# Designing a minibinder against a LuxR-family regulator

The site on this target posed a problem of mixed chemistry. Aromatic and aliphatic side chains lay among lysine, arginine and histidine, so a binder had to cover nonpolar surface while accommodating charged and polar groups close by. The target was a two-component transcriptional regulator of the LuxR family from Burkholderiales, possibly a single domain of it, and the binder was an 86-residue minibinder.

Target sequence: MLRALQNHPTGNGIVPDAEPSPLSARETEILHLLAKGMSFNEIGEILTISPHTVTAHIKKIYRKLQVHSRGEAVYEASQMGLLHN

Starting binder sequence: SSPAARKAVAKAKAKLAALTPEERKIEDVIKPLAKEVVKEAGGRISKDDAQIKVLNKLEDKYGDKYKGNAVVVSTIANSWAVLVLQ

Predicted complex (target, then binder):
Amino acid sequence: MLRALQNHPTGNGIVPDAEPSPLSARETEILHLLAKGMSFNEIGEILTISPHTVTAHIKKIYRKLQVHSRGEAVYEASQMGLLHN
Amino acid sequence: SSPAARKAVAKAKAKLAALTPEERKIEDVIKPLAKEVVKEAGGRISKDDAQIKVLNKLEDKYGDKYKGNAVVVSTIANSWAVLVLQ
Repeated sequence: MLRALQNHPTGNGIVPDAEPSPLSARETEILHLLAKGMSFNEIGEILTISPHTVTAHIKKIYRKLQVHSRGEAVYEASQMGLLHN
Repeated sequence: SSPAARKAVAKAKAKLAALTPEERKIEDVIKPLAKEVVKEAGGRISKDDAQIKVLNKLEDKYGDKYKGNAVVVSTIANSWAVLVLQ
């Protein structure tokens, strides 16, 4: 696997191989709910976490995917193969 | 405005009215950021995305200064995102 093809922005000096997701397991769960059109409140209710915790995860997701909106996040995640059933 | 929008505004105002004096100092910092975010978006932004942009602006401007107040910061950002989008 070529290192240039693995050039994902991570914000850290250690770059994993292309197979690992840049998102944590919880971030991936939230991303799927974003893709379903759930509001932040609905995500918190579904996952039984506070609204603050939801927004903390959303900020990390947006930063890791280098996006600024739900629509961009869902689109970018789909292109990267992060939205699996 | 819709009944749902009026309910959201009333809830936001109630949450802001419940802030302690110390928390109101934080509101004084966040309120103008919420206005900036909505103005920069031309009013074309969801409340949820506006909240995220406000939180990012706060972190960009002040670093970790408000990390110990994360719950109240999130509440104020959400409430002002609702109010400014009206």

All structures and binding outcomes here were computed estimates, which only experiments could confirm. Each mutant was made from the running best, initially the starting design, and ranked against it.

## The acidic side chains of helix 3

The first mutant was D49→S. In helix 3 of the binder, D49 hydrogen-bonded to target Y62 and the backbone of R70, and rested against S69. The mutant ranked far lower. No reliable pose was predicted, perhaps because serine was too short and lacked the charge to replace the carboxylate.

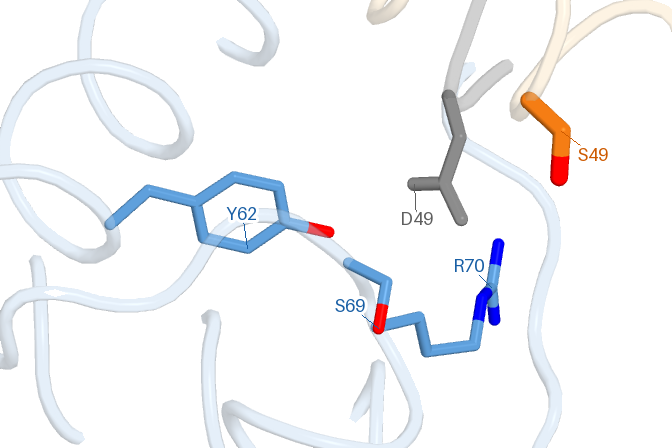
D49→S beside target Y62, S69 and R70, with the old side chain gray, the new one orange and target residues blue. In every panel, a dashed line is a polar contact in that particular model; some don't hold up in repeat predictions, and the text doesn't count them.

Farther along that helix, E59→S replaced a glutamate that formed a salt bridge with target K59. This design ranked lower. The binder settled in a different pose, with S59 hydrogen-bonded to target S78, which suggested that the salt bridge had helped fix its orientation.

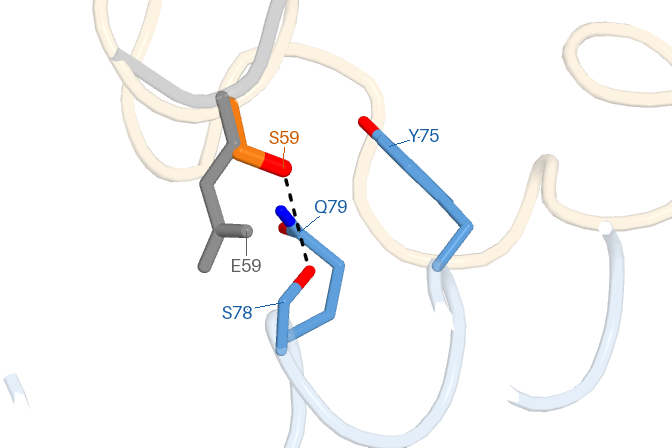
E59→S near target Y75, S78 and Q79, with the old binder laid onto the new pose.

E59→R reversed the charge facing the same target lysine. The ranking fell much lower, and the complex could not be modelled with confidence. Arginine was probably repelled by target K59 and R63, which would explain why it fared worse than neutral serine.

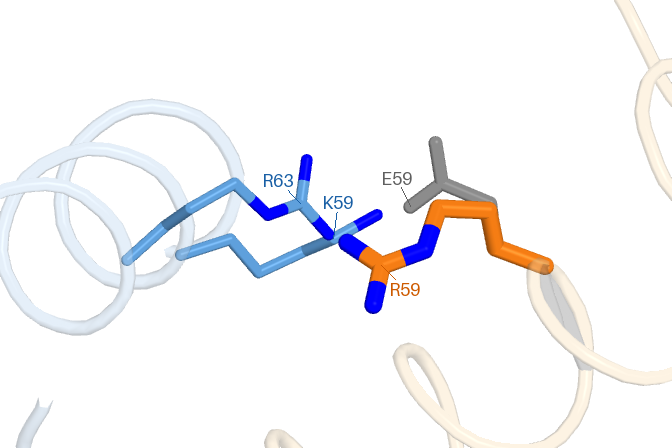
E59→R laid onto the earlier pose, with target K59 and R63.

D48→M + K53→L made two helix 3 positions hydrophobic. Binder D48 lay against target F40, hydrogen-bonded to its backbone and formed a salt bridge with R70, while binder K53 only grazed target H68. The pair ranked far lower and gave no dependable pose. Losing the aspartate's polar contacts was a plausible cause, but the two substitutions were not separated.

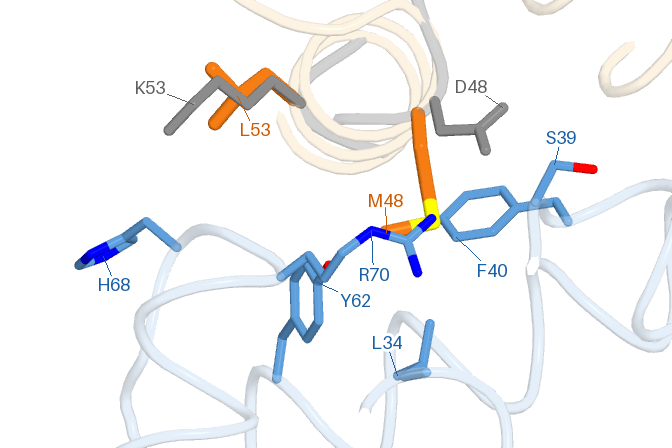
D48→M + K53→L laid onto the earlier pose, with target L34, S39, F40, Y62, H68 and R70.

## Helix 3 near target F40 and Y62

Q51→A shortened a binder glutamine that just brushed target F40 and T55. It ranked well below the running best, with no convincing placement on the target. So light a contact did not explain so large a loss.

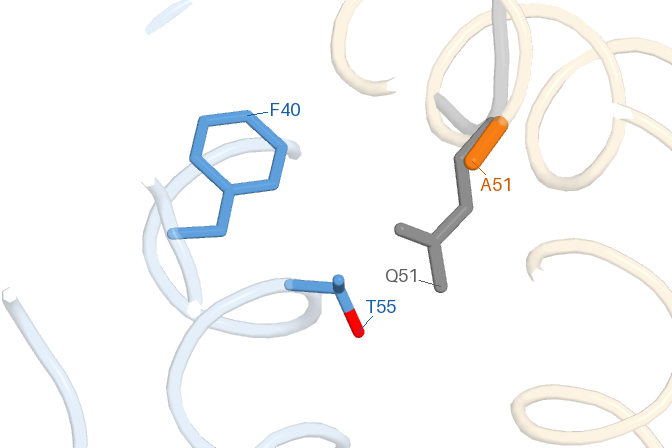
Q51→A laid onto the earlier pose, with target F40 and T55.

Q51→H put a polar ring at that same marginal contact. This too ranked far lower and left the pose uncertain. Since neither a small side chain nor a ring served, glutamine may have supported the local structure in a way its target contacts did not reveal.

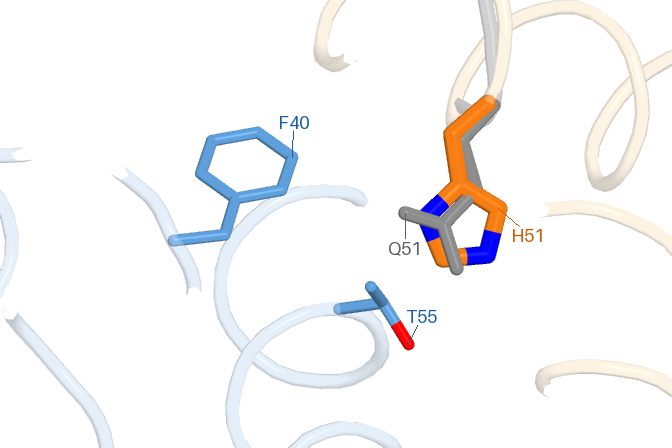
Q51→H laid onto the earlier pose, with target F40 and T55.

D49→E kept the charge of the binder aspartate contacting target Y62, S69 and R70, but added a methylene. A much lower ranking followed, without a trustworthy pose. Charge alone was evidently insufficient, and the reach of the carboxylate probably mattered as well.

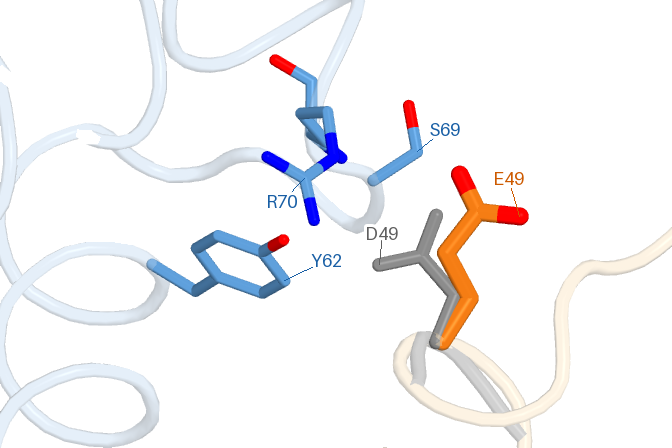
D49→E laid onto the earlier pose, with target Y62, S69 and R70.

## Helix 2 and the surface around target H52 and T55

In binder helix 2, K31→Y replaced a lysine with no persistent target contact. The mutant ranked far lower, and its docking was unresolved. The interface offered no explanation, though an effect on the binder's own fold was possible.

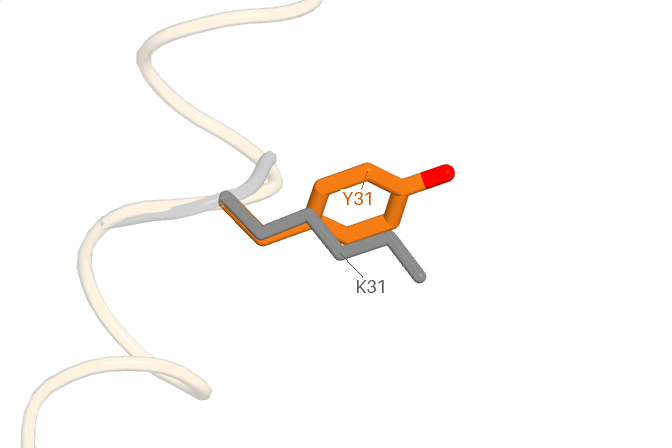
K31→Y laid onto the earlier pose, with no target residue close enough to draw.

S74→Y enlarged a serine in binder helix 4 that sat against target H52. It came out much lower in rank. No firm pose emerged, possibly because a tyrosine ring did not fit where the two helices approached.

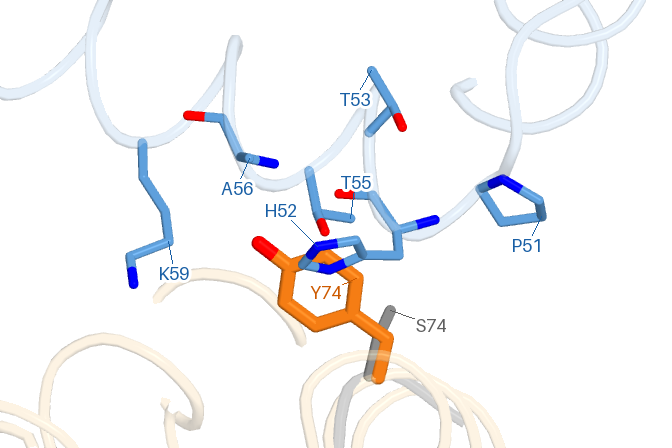
S74→Y laid onto the earlier pose, with target P51, H52, T53, T55, A56 and K59.

Back in helix 3, L55→Y exchanged the leucine packed against target T55 for a phenol. The design ranked far lower, with no credible binding arrangement. The larger, rigid side chain may have been hard to accommodate in this pose.

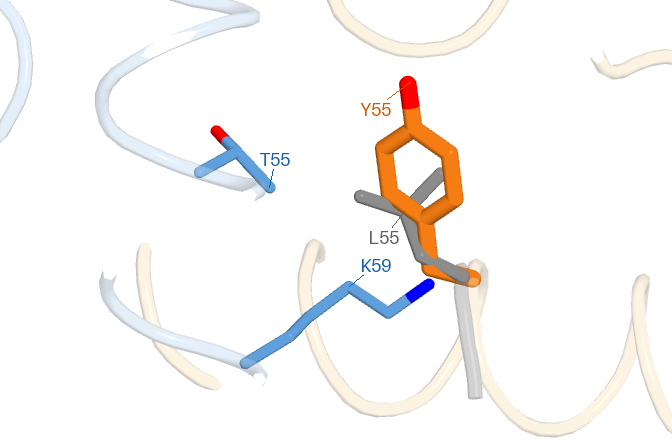
L55→Y beside target T55 and K59.

L55→F offered target T55 a ring without the hydroxyl in place of the same leucine. Again the ranking was far lower and the pose undetermined. This suggested that ring shape, more than the hydroxyl, was the difficulty in this background.

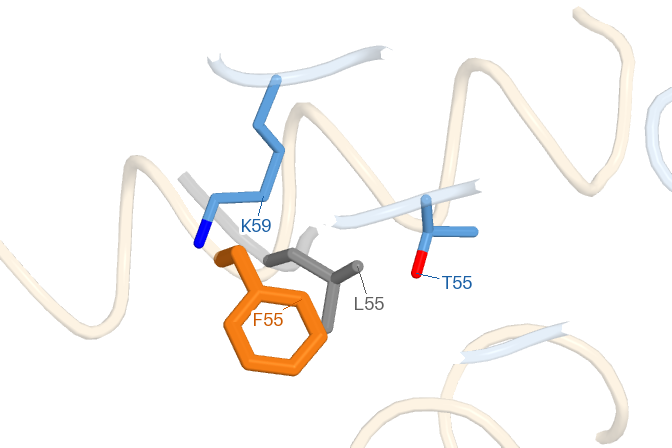
L55→F laid onto the earlier pose, with target T55 and K59.

V71→S made a helix 4 valine, which packed against target H52, smaller and polar. The mutant ranked higher and became the running best. S71 kept no steady contact with the target, so no new bond accounted for the gain; removing bulk may have let the helix sit more comfortably.

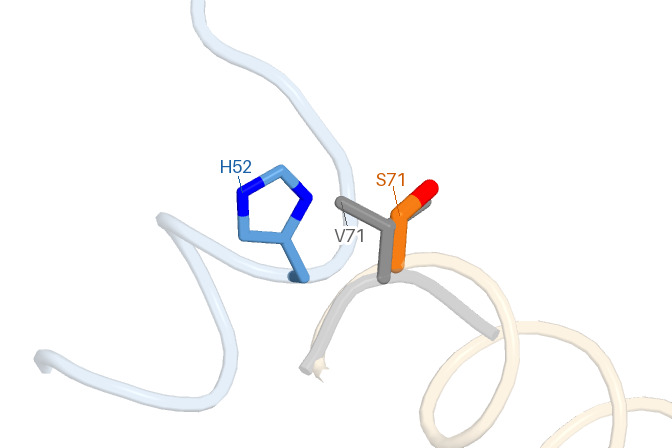
V71→S beside target H52.

## The loop before helix 4 and the patch around target Y62

G68→P stiffened the binder loop at a glycine that had no lasting target contact. It ranked much lower than the running best and could not be placed reliably. Proline restricts backbone angles and may have disfavored the loop shape this design needed, although the contacts could not show that.

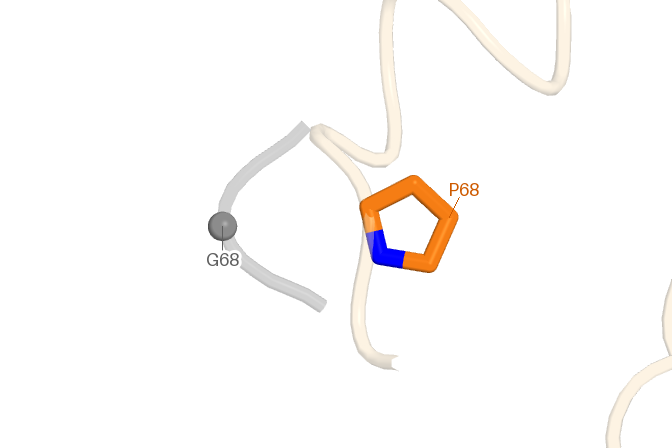
G68→P laid onto the earlier pose, with no target residue close enough to draw.

D49→S was tried again, now alongside S71, removing the carboxylate that met target Y62, S69 and R70. As before, it ranked far lower with no secure pose. The gain in helix 4 had apparently not eased the dependence on this aspartate.

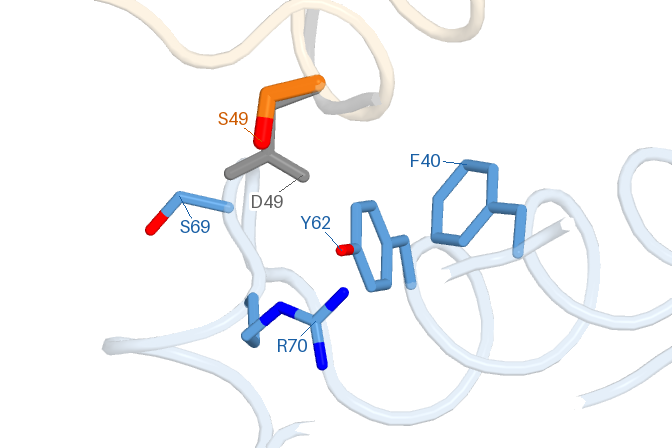
D49→S laid onto the earlier pose, with target F40, Y62, S69 and R70.

D49→F swapped that aspartate and its two hydrogen bonds for a nonpolar ring. The result ranked far lower, and no pose was well supported. Together with serine and glutamate, it pointed to a need for a short, charged acceptor beside the target backbone.

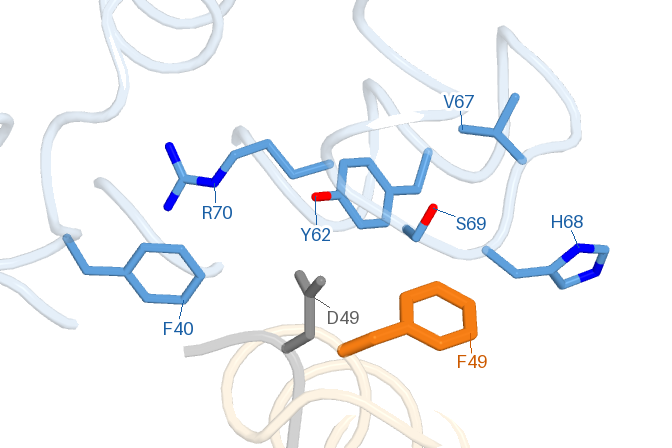
D49→F among target F40, Y62, V67, H68, S69 and R70.

N56→F + G68→P combined a helix 3 substitution with the loop proline. Binder N56 had only skimmed target K59, and G68 had no steady contact. The double mutant ranked higher, and both substitutions were carried forward. F56 packed against target K59, Y62, R63 and H68, while P68 made no consistent contact. Binder D49 lost its hydrogen bond to Y62, and binder I52 its packing on target K59.

The ring probably suited this patch because it could lie against both aromatic side chains and the aliphatic stems of lysine and arginine. Proline alone had ranked far lower, so F56 was the likelier source of the gain, but it was never tested singly and the two may have cooperated.

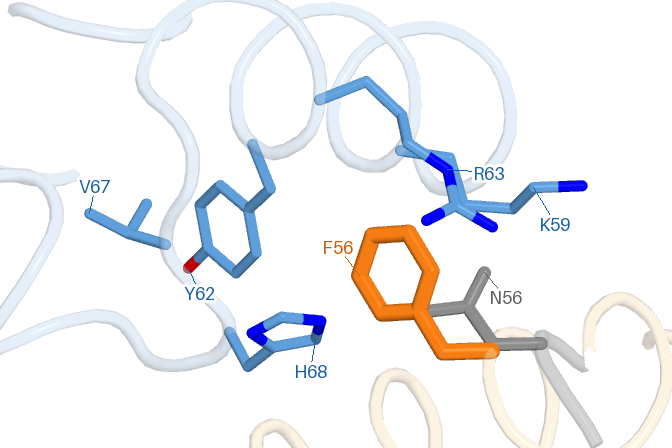
N56→F among target K59, Y62, R63, V67 and H68.

## Helix 4 and the nonpolar face of helix 3

S79→V replaced a helix 4 serine that had no regular contact with the target. This mutant ranked higher and took over as the running best. V79 made no steady contact either, so any benefit was presumably indirect, perhaps through packing within the binder.

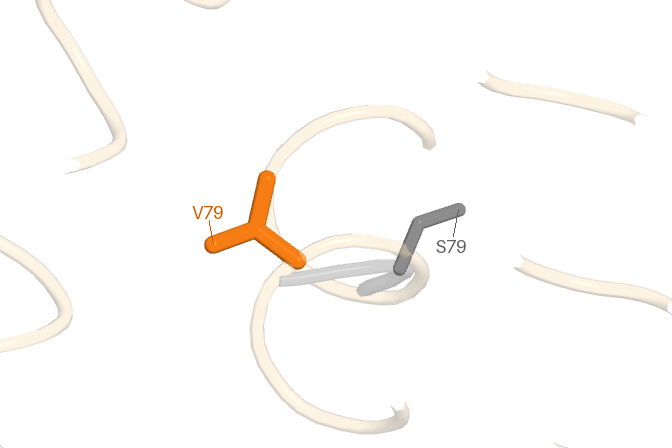
S79→V with the old binder laid onto the new pose and no target residue close enough to draw.

I52→Y enlarged the binder isoleucine that, in the running best, nestled among target F40, I58, K59 and Y62. The ranking dropped far lower, and no confident model of the complex resulted. The hollow between those residues probably fitted a compact aliphatic group and left little room for a phenol.

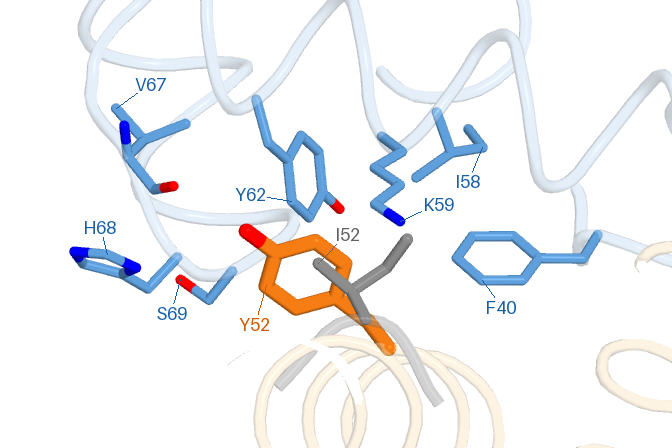
I52→Y among target F40, I58, K59, Y62, V67, H68 and S69.

L55→F was revisited with the binder leucine now lying against target K59. It ranked about level with the running best and was not kept. F55 touched target T55 and K59, and binder P68 gained contact with T55. The intervening substitutions had apparently made the ring tolerable, but the added contacts brought no advantage.

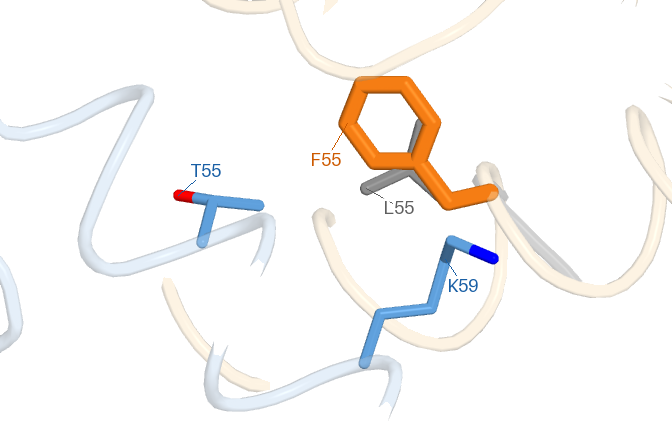
L55→F beside target T55 and K59.

## The interface as a whole

The best design carried N56→F + G68→P + V71→S + S79→V. It ranked far higher than the start, and its interface was predicted with confidence.

Final binder sequence: SSPAARKAVAKAKAKLAALTPEERKIEDVIKPLAKEVVKEAGGRISKDDAQIKVLFKLEDKYGDKYKPNASVVSTIANVWAVLVLQ

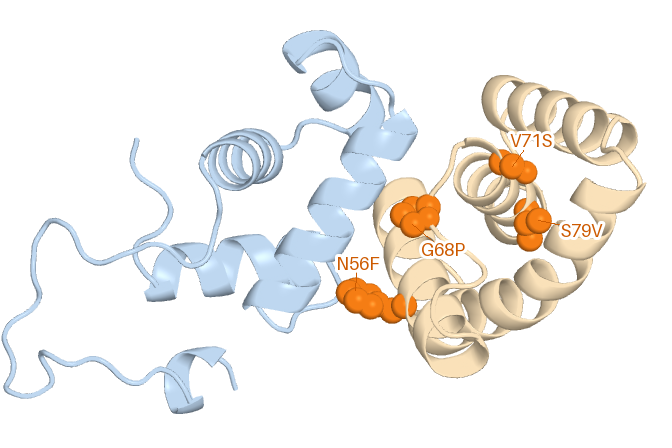
The final complex, with the target pale blue, the binder pale orange and side chains differing from the start as orange spheres.

The predictions favored an interface carried by binder helix 3, with acidic residues on either side of a nonpolar center. At one end, D48 met target F40 and R70, while D49 met S69 and the R70 backbone and tolerated none of the replacements tried. At the other, E59 formed salt bridges with target K59 and R63. Between them, the favored design had compact I52 against target F40, I58, K59 and Y62, leucine at 55, and aromatic F56 across the Y62 patch. The edge was covered by modest side chains: binder P68 on target A56, A70 on H52, and V73 on H52 and T55. Serine at binder position 71 and valine at 79 were preferred despite lacking steady contacts.

The predictions disfavored removing or reversing the acidic charges, lengthening D49, placing tyrosine at binder positions 52, 55 or 74, and introducing P68 without F56. They also favored keeping binder Q51 and K31, whose replacement was costly even though they had little or no contact with the target.